A protein surface that mixes exposed hydrocarbon with charged groups poses a double problem. A binder must cover the nonpolar side chains closely enough to displace water, yet leave the neighbouring charges either solvated or suitably paired. The site considered here, formed from helices, strands and loops of a LysR family transcriptional regulator from Pseudomonadota, was a surface of this kind.

The target sequence was: MNKDGQGINPGYGIAPMKLRHIEVFQAIRQAGSVSGAAQLLHVSQPAVSKVLQHAEQQLGFPLFLRVRRKLLATPEALELEREVAKLSDSLQAVRRLAQNLRRQPGHS

The starting design, an 86-residue minibinder, was: MSRAEYAKLFFLTIVKGVRQDIPVEKLAEELYEVAKKLGPGWEKVAATLRRMAKKINAIKDPEEKEREKDKFYDYAVKSYEALTEQ

Predicted starting complex, target first:
Amino acid sequence: MNKDGQGINPGYGIAPMKLRHIEVFQAIRQAGSVSGAAQLLHVSQPAVSKVLQHAEQQLGFPLFLRVRRKLLATPEALELEREVAKLSDSLQAVRRLAQNLRRQPGHS
Amino acid sequence: MSRAEYAKLFFLTIVKGVRQDIPVEKLAEELYEVAKKLGPGWEKVAATLRRMAKKINAIKDPEEKEREKDKFYDYAVKSYEALTEQ
Repeated sequence: MNKDGQGINPGYGIAPMKLRHIEVFQAIRQAGSVSGAAQLLHVSQPAVSKVLQHAEQQLGFPLFLRVRRKLLATPEALELEREVAKLSDSLQAVRRLAQNLRRQPGHS
Repeated sequence: MSRAEYAKLFFLTIVKGVRQDIPVEKLAEELYEVAKKLGPGWEKVAATLRRMAKKINAIKDPEEKEREKDKFYDYAVKSYEALTEQ
């Protein structure tokens, strides 16, 4: 049985992941640490940790385990990362299209 | 047990090794037993971990030994990630 607030969908039974959650997840994967992700995102380490904690609460599973001072991506996070990569590709395609539509007369 | 379940077991065995401070030679053997279920790429990683563990066991300086154990675990995790991306 499915009920949604939008008149659609069985899919709304999953926990929604916000774009900020995805950005923080990708930054940690790229940097290998919370501190490196904070530098990439230009925010504090506590801000990164708080967003990650909220993402994990929304998902219902951890994305990282801390082991010997390293963050290890969980198996669930690696599966999620493959889908996040598809989303990132789609967002880049939208950005490229928008830039093409803004090409205007003039030069340089 | 499925291939995906053995891959998860490999990861969980790495985590157990750190949390229980399992000697790296014993841990490398446990990982090799899981790797046999997973195939040649995984077996190659486990063989490398065995060689690293042997070298680590011979180190006498405790600080050097801990640095080399960190490399062992980093290799194990990064290899797990690479092998599961396919």

All structures and binding outcomes described here came from prediction, and none was measured. Each variant was made from the reference, the best design up to that point, and compared with it.

The first variant changed tyrosine 73 to histidine in helix 4 of the binder. The starting design could not be placed reliably on the target, so Tyr73 had no assignable partner. The predicted effect of the substitution was that binding became stronger. His73 only grazed the target's Lys70, too little contact to explain the gain, although the smaller ring may have been easier to accommodate. This variant became the reference.

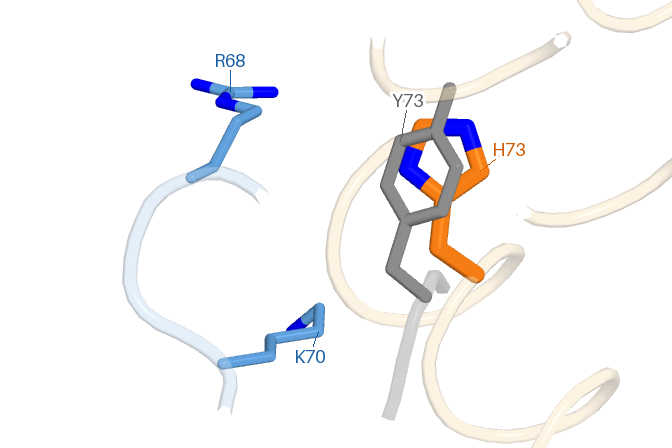
Tyrosine 73 to histidine near the target's Arg68 and Lys70, with the old side chain gray, the new one orange and target residues blue. Here and below, any dashes link polar atoms that lie close in one sampled model; the text goes by what most predictions agree on, which may be fewer bonds.

One turn along the same helix, valine 77 was changed to isoleucine. Val77 had rested against Leu72, in a strand of the target. With this substitution, predicted binding went up. Ile77 kept the contact with Leu72, and the binder's Asp70 gained a salt bridge to the target's Lys70. Isoleucine retains the branching of valine and adds one carbon, which probably gave a closer fit against the leucine. Ile77 was carried forward.

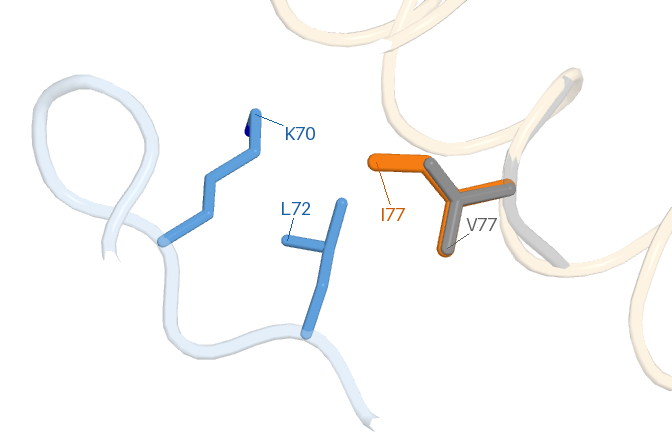
Valine 77 to isoleucine, with the target's Lys70 and Leu72.

The next variant combined arginine 19 to glutamate, in helix 1, with glutamate 85 to leucine, in helix 4. Arg19 had lain against the target's Val67, whereas Glu85 had made no lasting contact. The binding computed for this variant was stronger than that of the reference. Glu19 still touched Val67, while Leu85 and the binder's neighbouring Thr84 now both met the target's Leu78. Better burial of that leucine was a plausible cause, as was the removal of a positive charge near a basic stretch of the target. Neither substitution was tested alone, and both were kept.

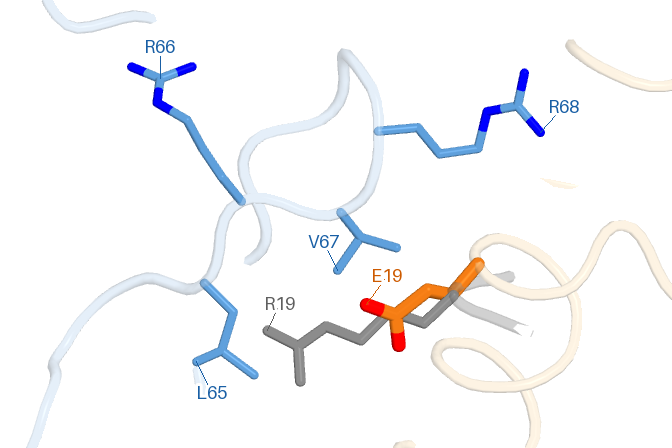
Arginine 19 to glutamate, with the target's Leu65, Arg66, Val67 and Arg68.

Tyrosine 80 to arginine was then paired with glutamate 81 to alanine. Both original residues had contacted the target's Leu78, and the binder's Glu81 had also formed a salt bridge with the target's Arg29. Here the substitutions lowered predicted binding sharply. The variant had no dependable placement, so its contacts could not be assigned. Losing an aromatic ring and an ion pair together presumably cost too much, though their shares could not be separated. The reference was unchanged.

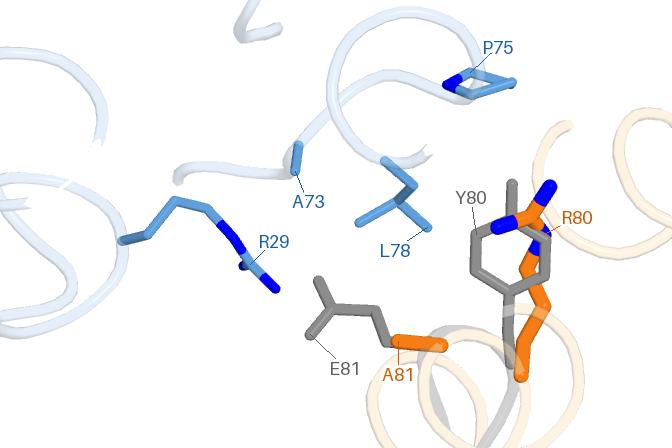
Tyrosine 80 to arginine and glutamate 81 to alanine, laid onto the earlier design's pose beside the target's Arg29, Ala73, Pro75 and Leu78.

A single substitution followed, glutamate 81 to leucine, at the binder residue that touched both Arg29 and Leu78 of the target. Its effect was that predicted binding became much weaker, and again no reliable arrangement of the complex emerged. Leucine could in principle supply nonpolar contact with Leu78, but it could not pair with an arginine. This suggested that the carboxylate was important, and Glu81 was retained.

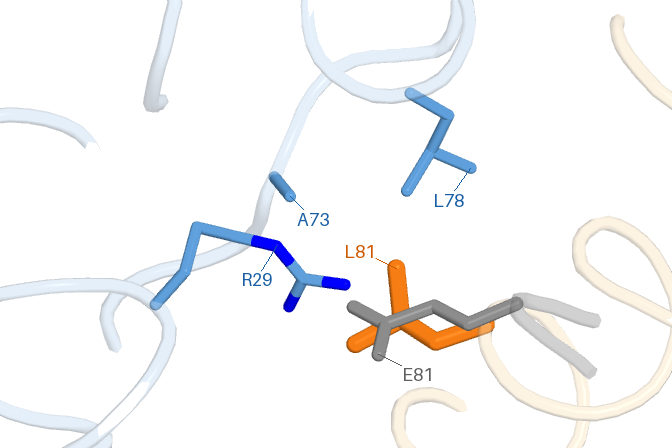
Glutamate 81 to leucine, with the target's Arg29, Ala73 and Leu78.

Aspartate 70 to glutamate lengthened a helix 4 side chain that formed a salt bridge with the target's Lys70. In the prediction, binding went down. Glu70 still made the salt bridge, so the contacts alone did not account for the loss. The extra methylene may have worsened the geometry or added flexibility that had to be surrendered on binding. The substitution was dropped.

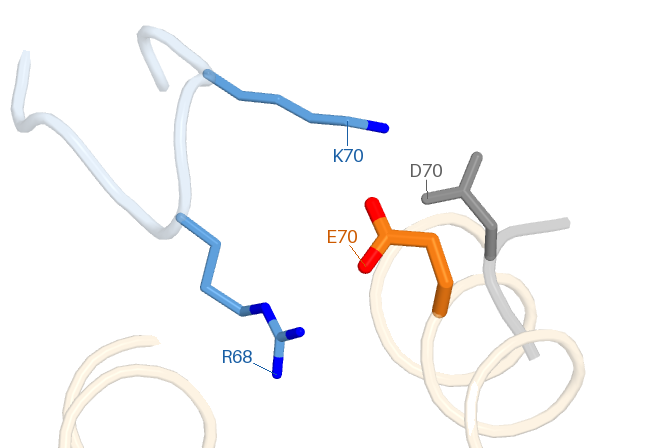
Aspartate 70 to glutamate, with the target's Arg68 and Lys70.

At the same position, aspartate 70 to asparagine replaced the carboxylate that paired with the target's Lys70 by an amide. This variant's modelled binding was on par with that of the reference. Asn70 formed a hydrogen bond to the lysine in place of the salt bridge. Taken with the glutamate result, this implied that a short polar side chain mattered more here than a formal charge. With nothing gained, Asp70 stayed.

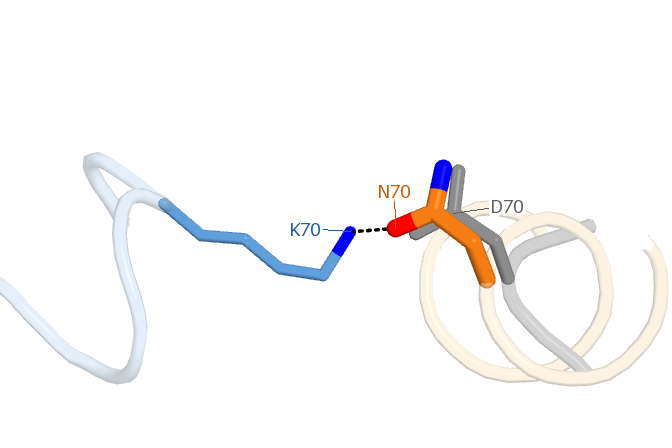
Aspartate 70 to asparagine, with the target's Lys70.

Near the binder's C terminus, threonine 84 to serine was combined with leucine 85 to arginine. Both original side chains had lain against the target's Leu78, and Thr84 had also made a backbone hydrogen bond with the target's Arg82. The pair reduced computed binding. Ser84 preserved the hydrogen bond, but neither new residue touched Leu78, and Arg85 sat close to the target's Arg29. Lost nonpolar contact and repulsion between the arginines could each have contributed. Neither substitution was kept.

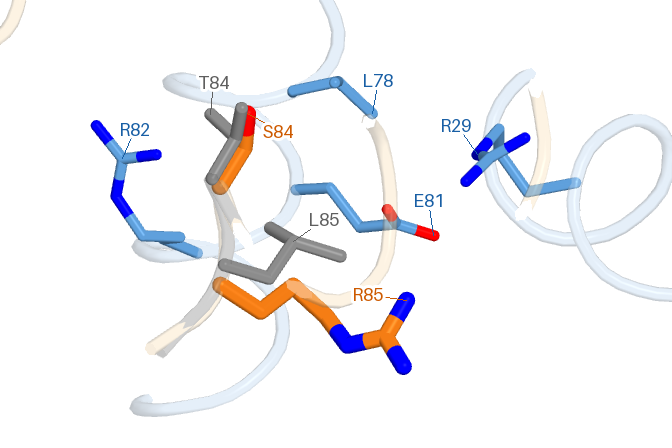
Threonine 84 to serine and leucine 85 to arginine, with the target's Arg29, Leu78, Glu81 and Arg82.

Aspartate 74 to arginine altered another helix 4 residue that formed a salt bridge with the target's Lys70. The result was that predicted binding became far weaker. Arg74 found no persistent partner on the target. Reversing the charge removed an ion pair and put a cation where the lysine had met an anion, which probably explained the loss. The reference stood.

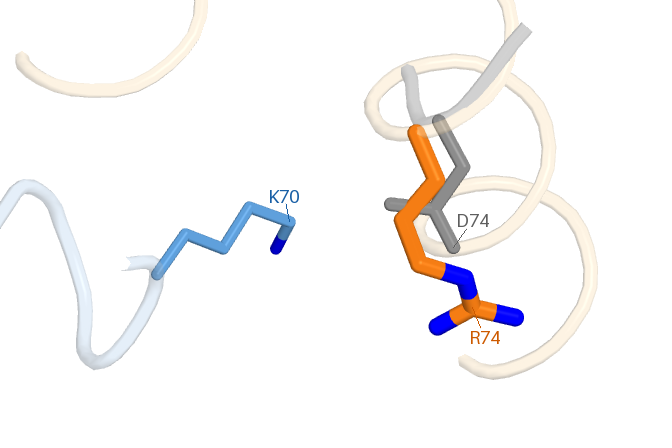
Aspartate 74 to arginine, with the target's Lys70.

Glutamate 81 to tryptophan placed a large aromatic ring where the binder had contacted the target's Arg29 and Leu78. Predicted binding fell steeply, and the variant could not be positioned with confidence. An indole can stack against arginine, but it evidently did not replace the salt bridge here, and its bulk may also have interfered. Like the leucine result, this pointed to a need for the acid, and Glu81 remained.

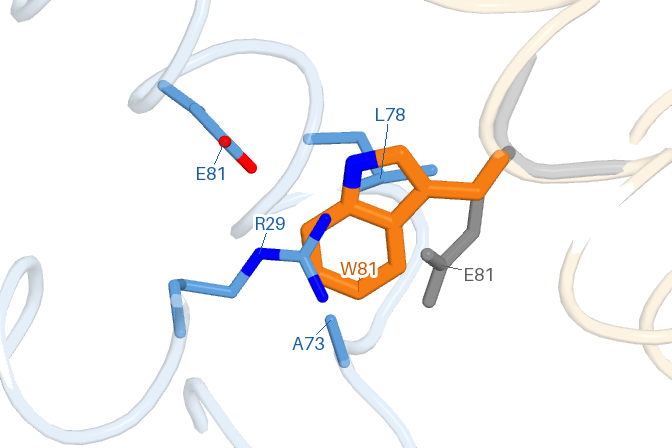
Glutamate 81 to tryptophan, laid onto the earlier design's pose beside the target's Arg29, Ala73, Leu78 and Glu81.

Aspartate 70 to glutamate was next combined with aspartate 74 to glutamate, lengthening both binder acids that paired with the target's Lys70. Binding of this variant was computed to be weaker than that of the reference. Glu74 held its salt bridge, while Glu70 only brushed the lysine. Because Glu70 had been unfavorable by itself, the result did not establish any separate penalty for Glu74. Both aspartates were retained.

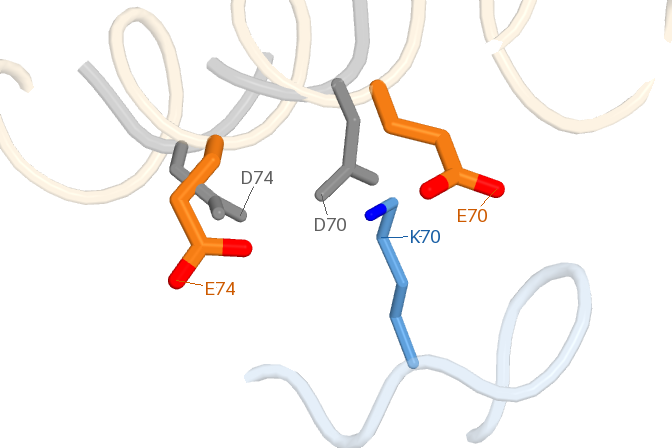
Aspartate 70 to glutamate and aspartate 74 to glutamate, with the target's Lys70.

Isoleucine 77 to lysine changed the binder residue that covered the target's Leu72. This substitution greatly lowered predicted binding and left no trustworthy model of the complex. A flexible, charged side chain was presumably a poor cover for the leucine, particularly with the target's own Lys70 nearby. The variant was set aside.

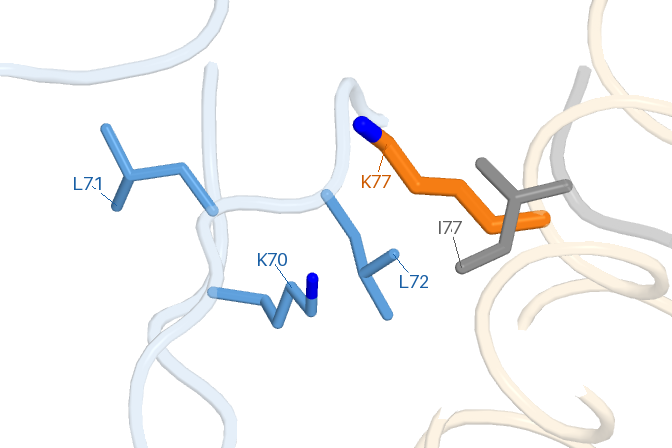
Isoleucine 77 to lysine, with the target's Lys70, Leu71 and Leu72.

In helix 1, lysine 8 was changed to arginine. Lys8 had lain against the target's Pro75 and formed a salt bridge with its Glu76. The expected effect was that binding became stronger. Arg8 kept both interactions, while the binder's Glu19 lost contact with the target's Val67. The contacts offered no clear explanation for the gain, although a flat guanidinium group can give a carboxylate paired hydrogen bonds and present a broader face to a proline. This variant became the reference.

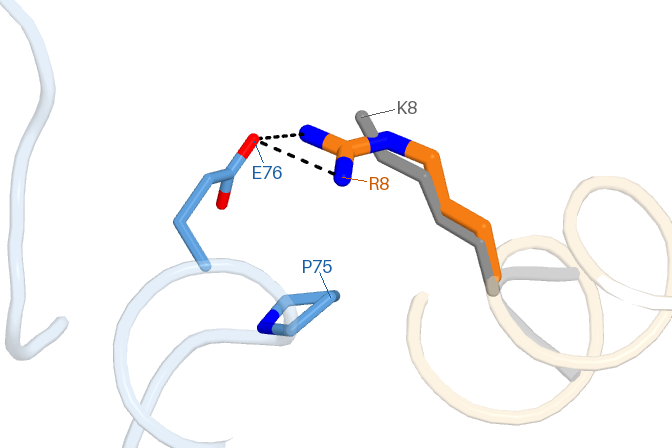
Lysine 8 to arginine, with the target's Pro75 and Glu76.

Isoleucine 77 to methionine put an unbranched nonpolar side chain at the binder position facing the target's Leu72. Modelled binding went down a long way. Met77 touched Lys70 as well as Leu72, and the binder's Glu19 regained the target's Val67, but the binder's Phe11 lost contact with the target's Ala73. The longer side chain may have shifted the way the two helices sat on the target. Together with valine and lysine, it suggested that position 77 required a particular branched shape as well as hydrophobicity. Ile77 was kept.

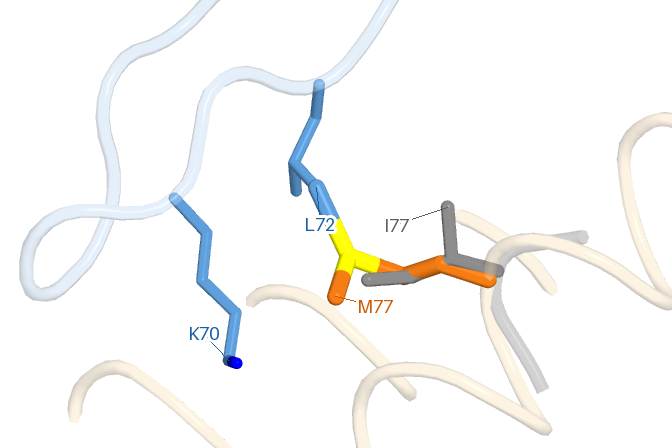
Isoleucine 77 to methionine, with the target's Lys70 and Leu72.

Aspartate 74 to serine exchanged a salt-bridge partner of the target's Lys70 for a small hydroxyl side chain. The binding predicted for this variant was much weaker than that of the reference. Ser74 formed a hydrogen bond to the lysine, but the binder's His73 no longer lay against it. A neutral hydrogen bond had sufficed at position 70 but apparently did not here, which suggested that Asp74 supplied the more important charge. The substitution was discarded.

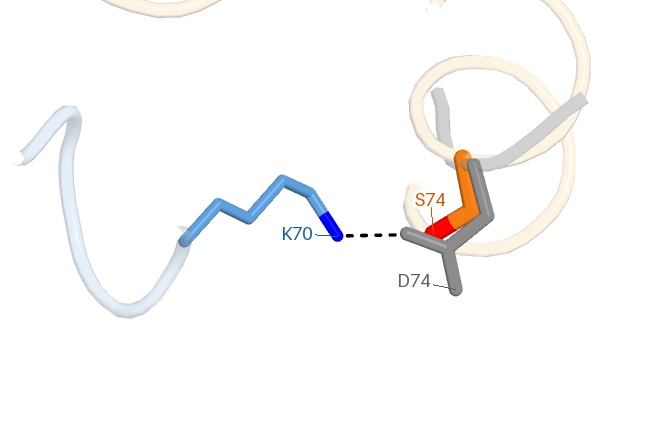
Aspartate 74 to serine, with the target's Lys70.

Glutamate 63 to alanine shortened a helix 4 residue that had no sustained contact with the target. This substitution kept computed binding about steady. Ala63 likewise made no lasting contact, as would be expected for a position outside the interface, and it was not adopted.

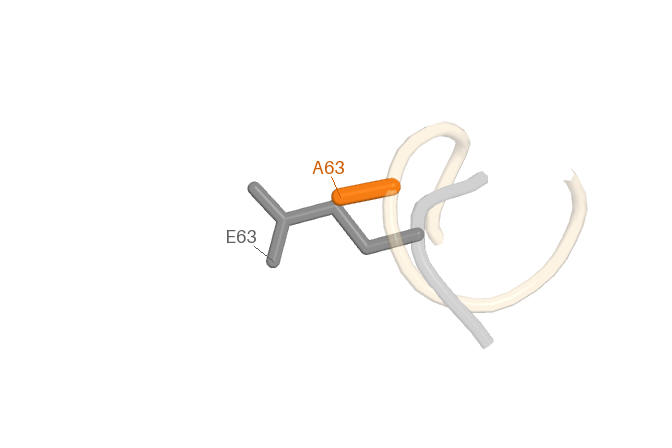
Glutamate 63 to alanine, with no target residue close enough to be drawn.

The best design overall was therefore the reference established by lysine 8 to arginine, which also carried Glu19, His73, Ile77 and Leu85. Its modelled interface was well defined, and it was predicted to bind far better than the starting design.

Its sequence was: MSRAEYARLFFLTIVKGVEQDIPVEKLAEELYEVAKKLGPGWEKVAATLRRMAKKINAIKDPEEKEREKDKFHDYAIKSYEALTLQ

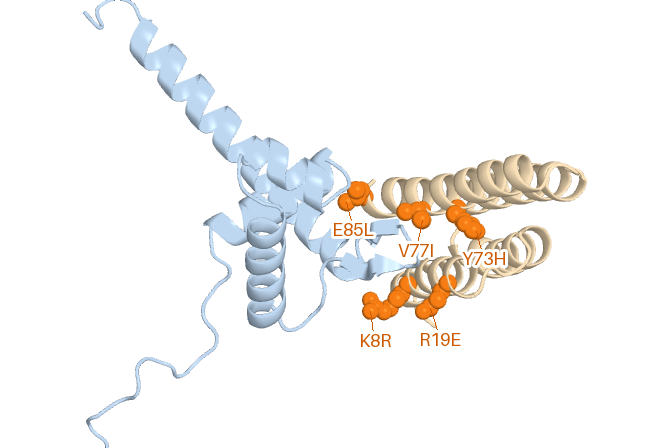
The final complex, with the target pale blue, the binder pale orange and the side chains that differ from the start as orange spheres.

The predictions favored a binder that covered the target's nonpolar residues with two helices and paired the charges beside them. In helix 1, arginine was preferred to lysine at position 8, against the target's Pro75 and Glu76. The binder's Phe11 lay across the target's Leu65 and the stretch from Leu72 to Pro75, while Val15 and Val18 covered the target's Val67, with Val18 also contacting Arg68. These nonpolar binder residues were never varied, so their importance was inferred from the model alone.

In helix 4, the predictions favored a short polar residue at position 70, histidine over tyrosine at 73 and an acid at 74, all facing the target's Lys70. Isoleucine was the best residue tried at 77, against the target's Leu72, and glutamate the best at 81, opposite the target's Arg29. The binder's Tyr80, Thr84 and Leu85 completed the cover over the target's Leu78, and residues 84 to 86 made backbone hydrogen bonds with the target's Arg82. The changes to avoid, by the same predictions, were removing the acid at 74 or 81, lengthening the side chain at 70, placing a long unbranched residue at 77, and trading the cover over Leu78 for smaller or positively charged side chains.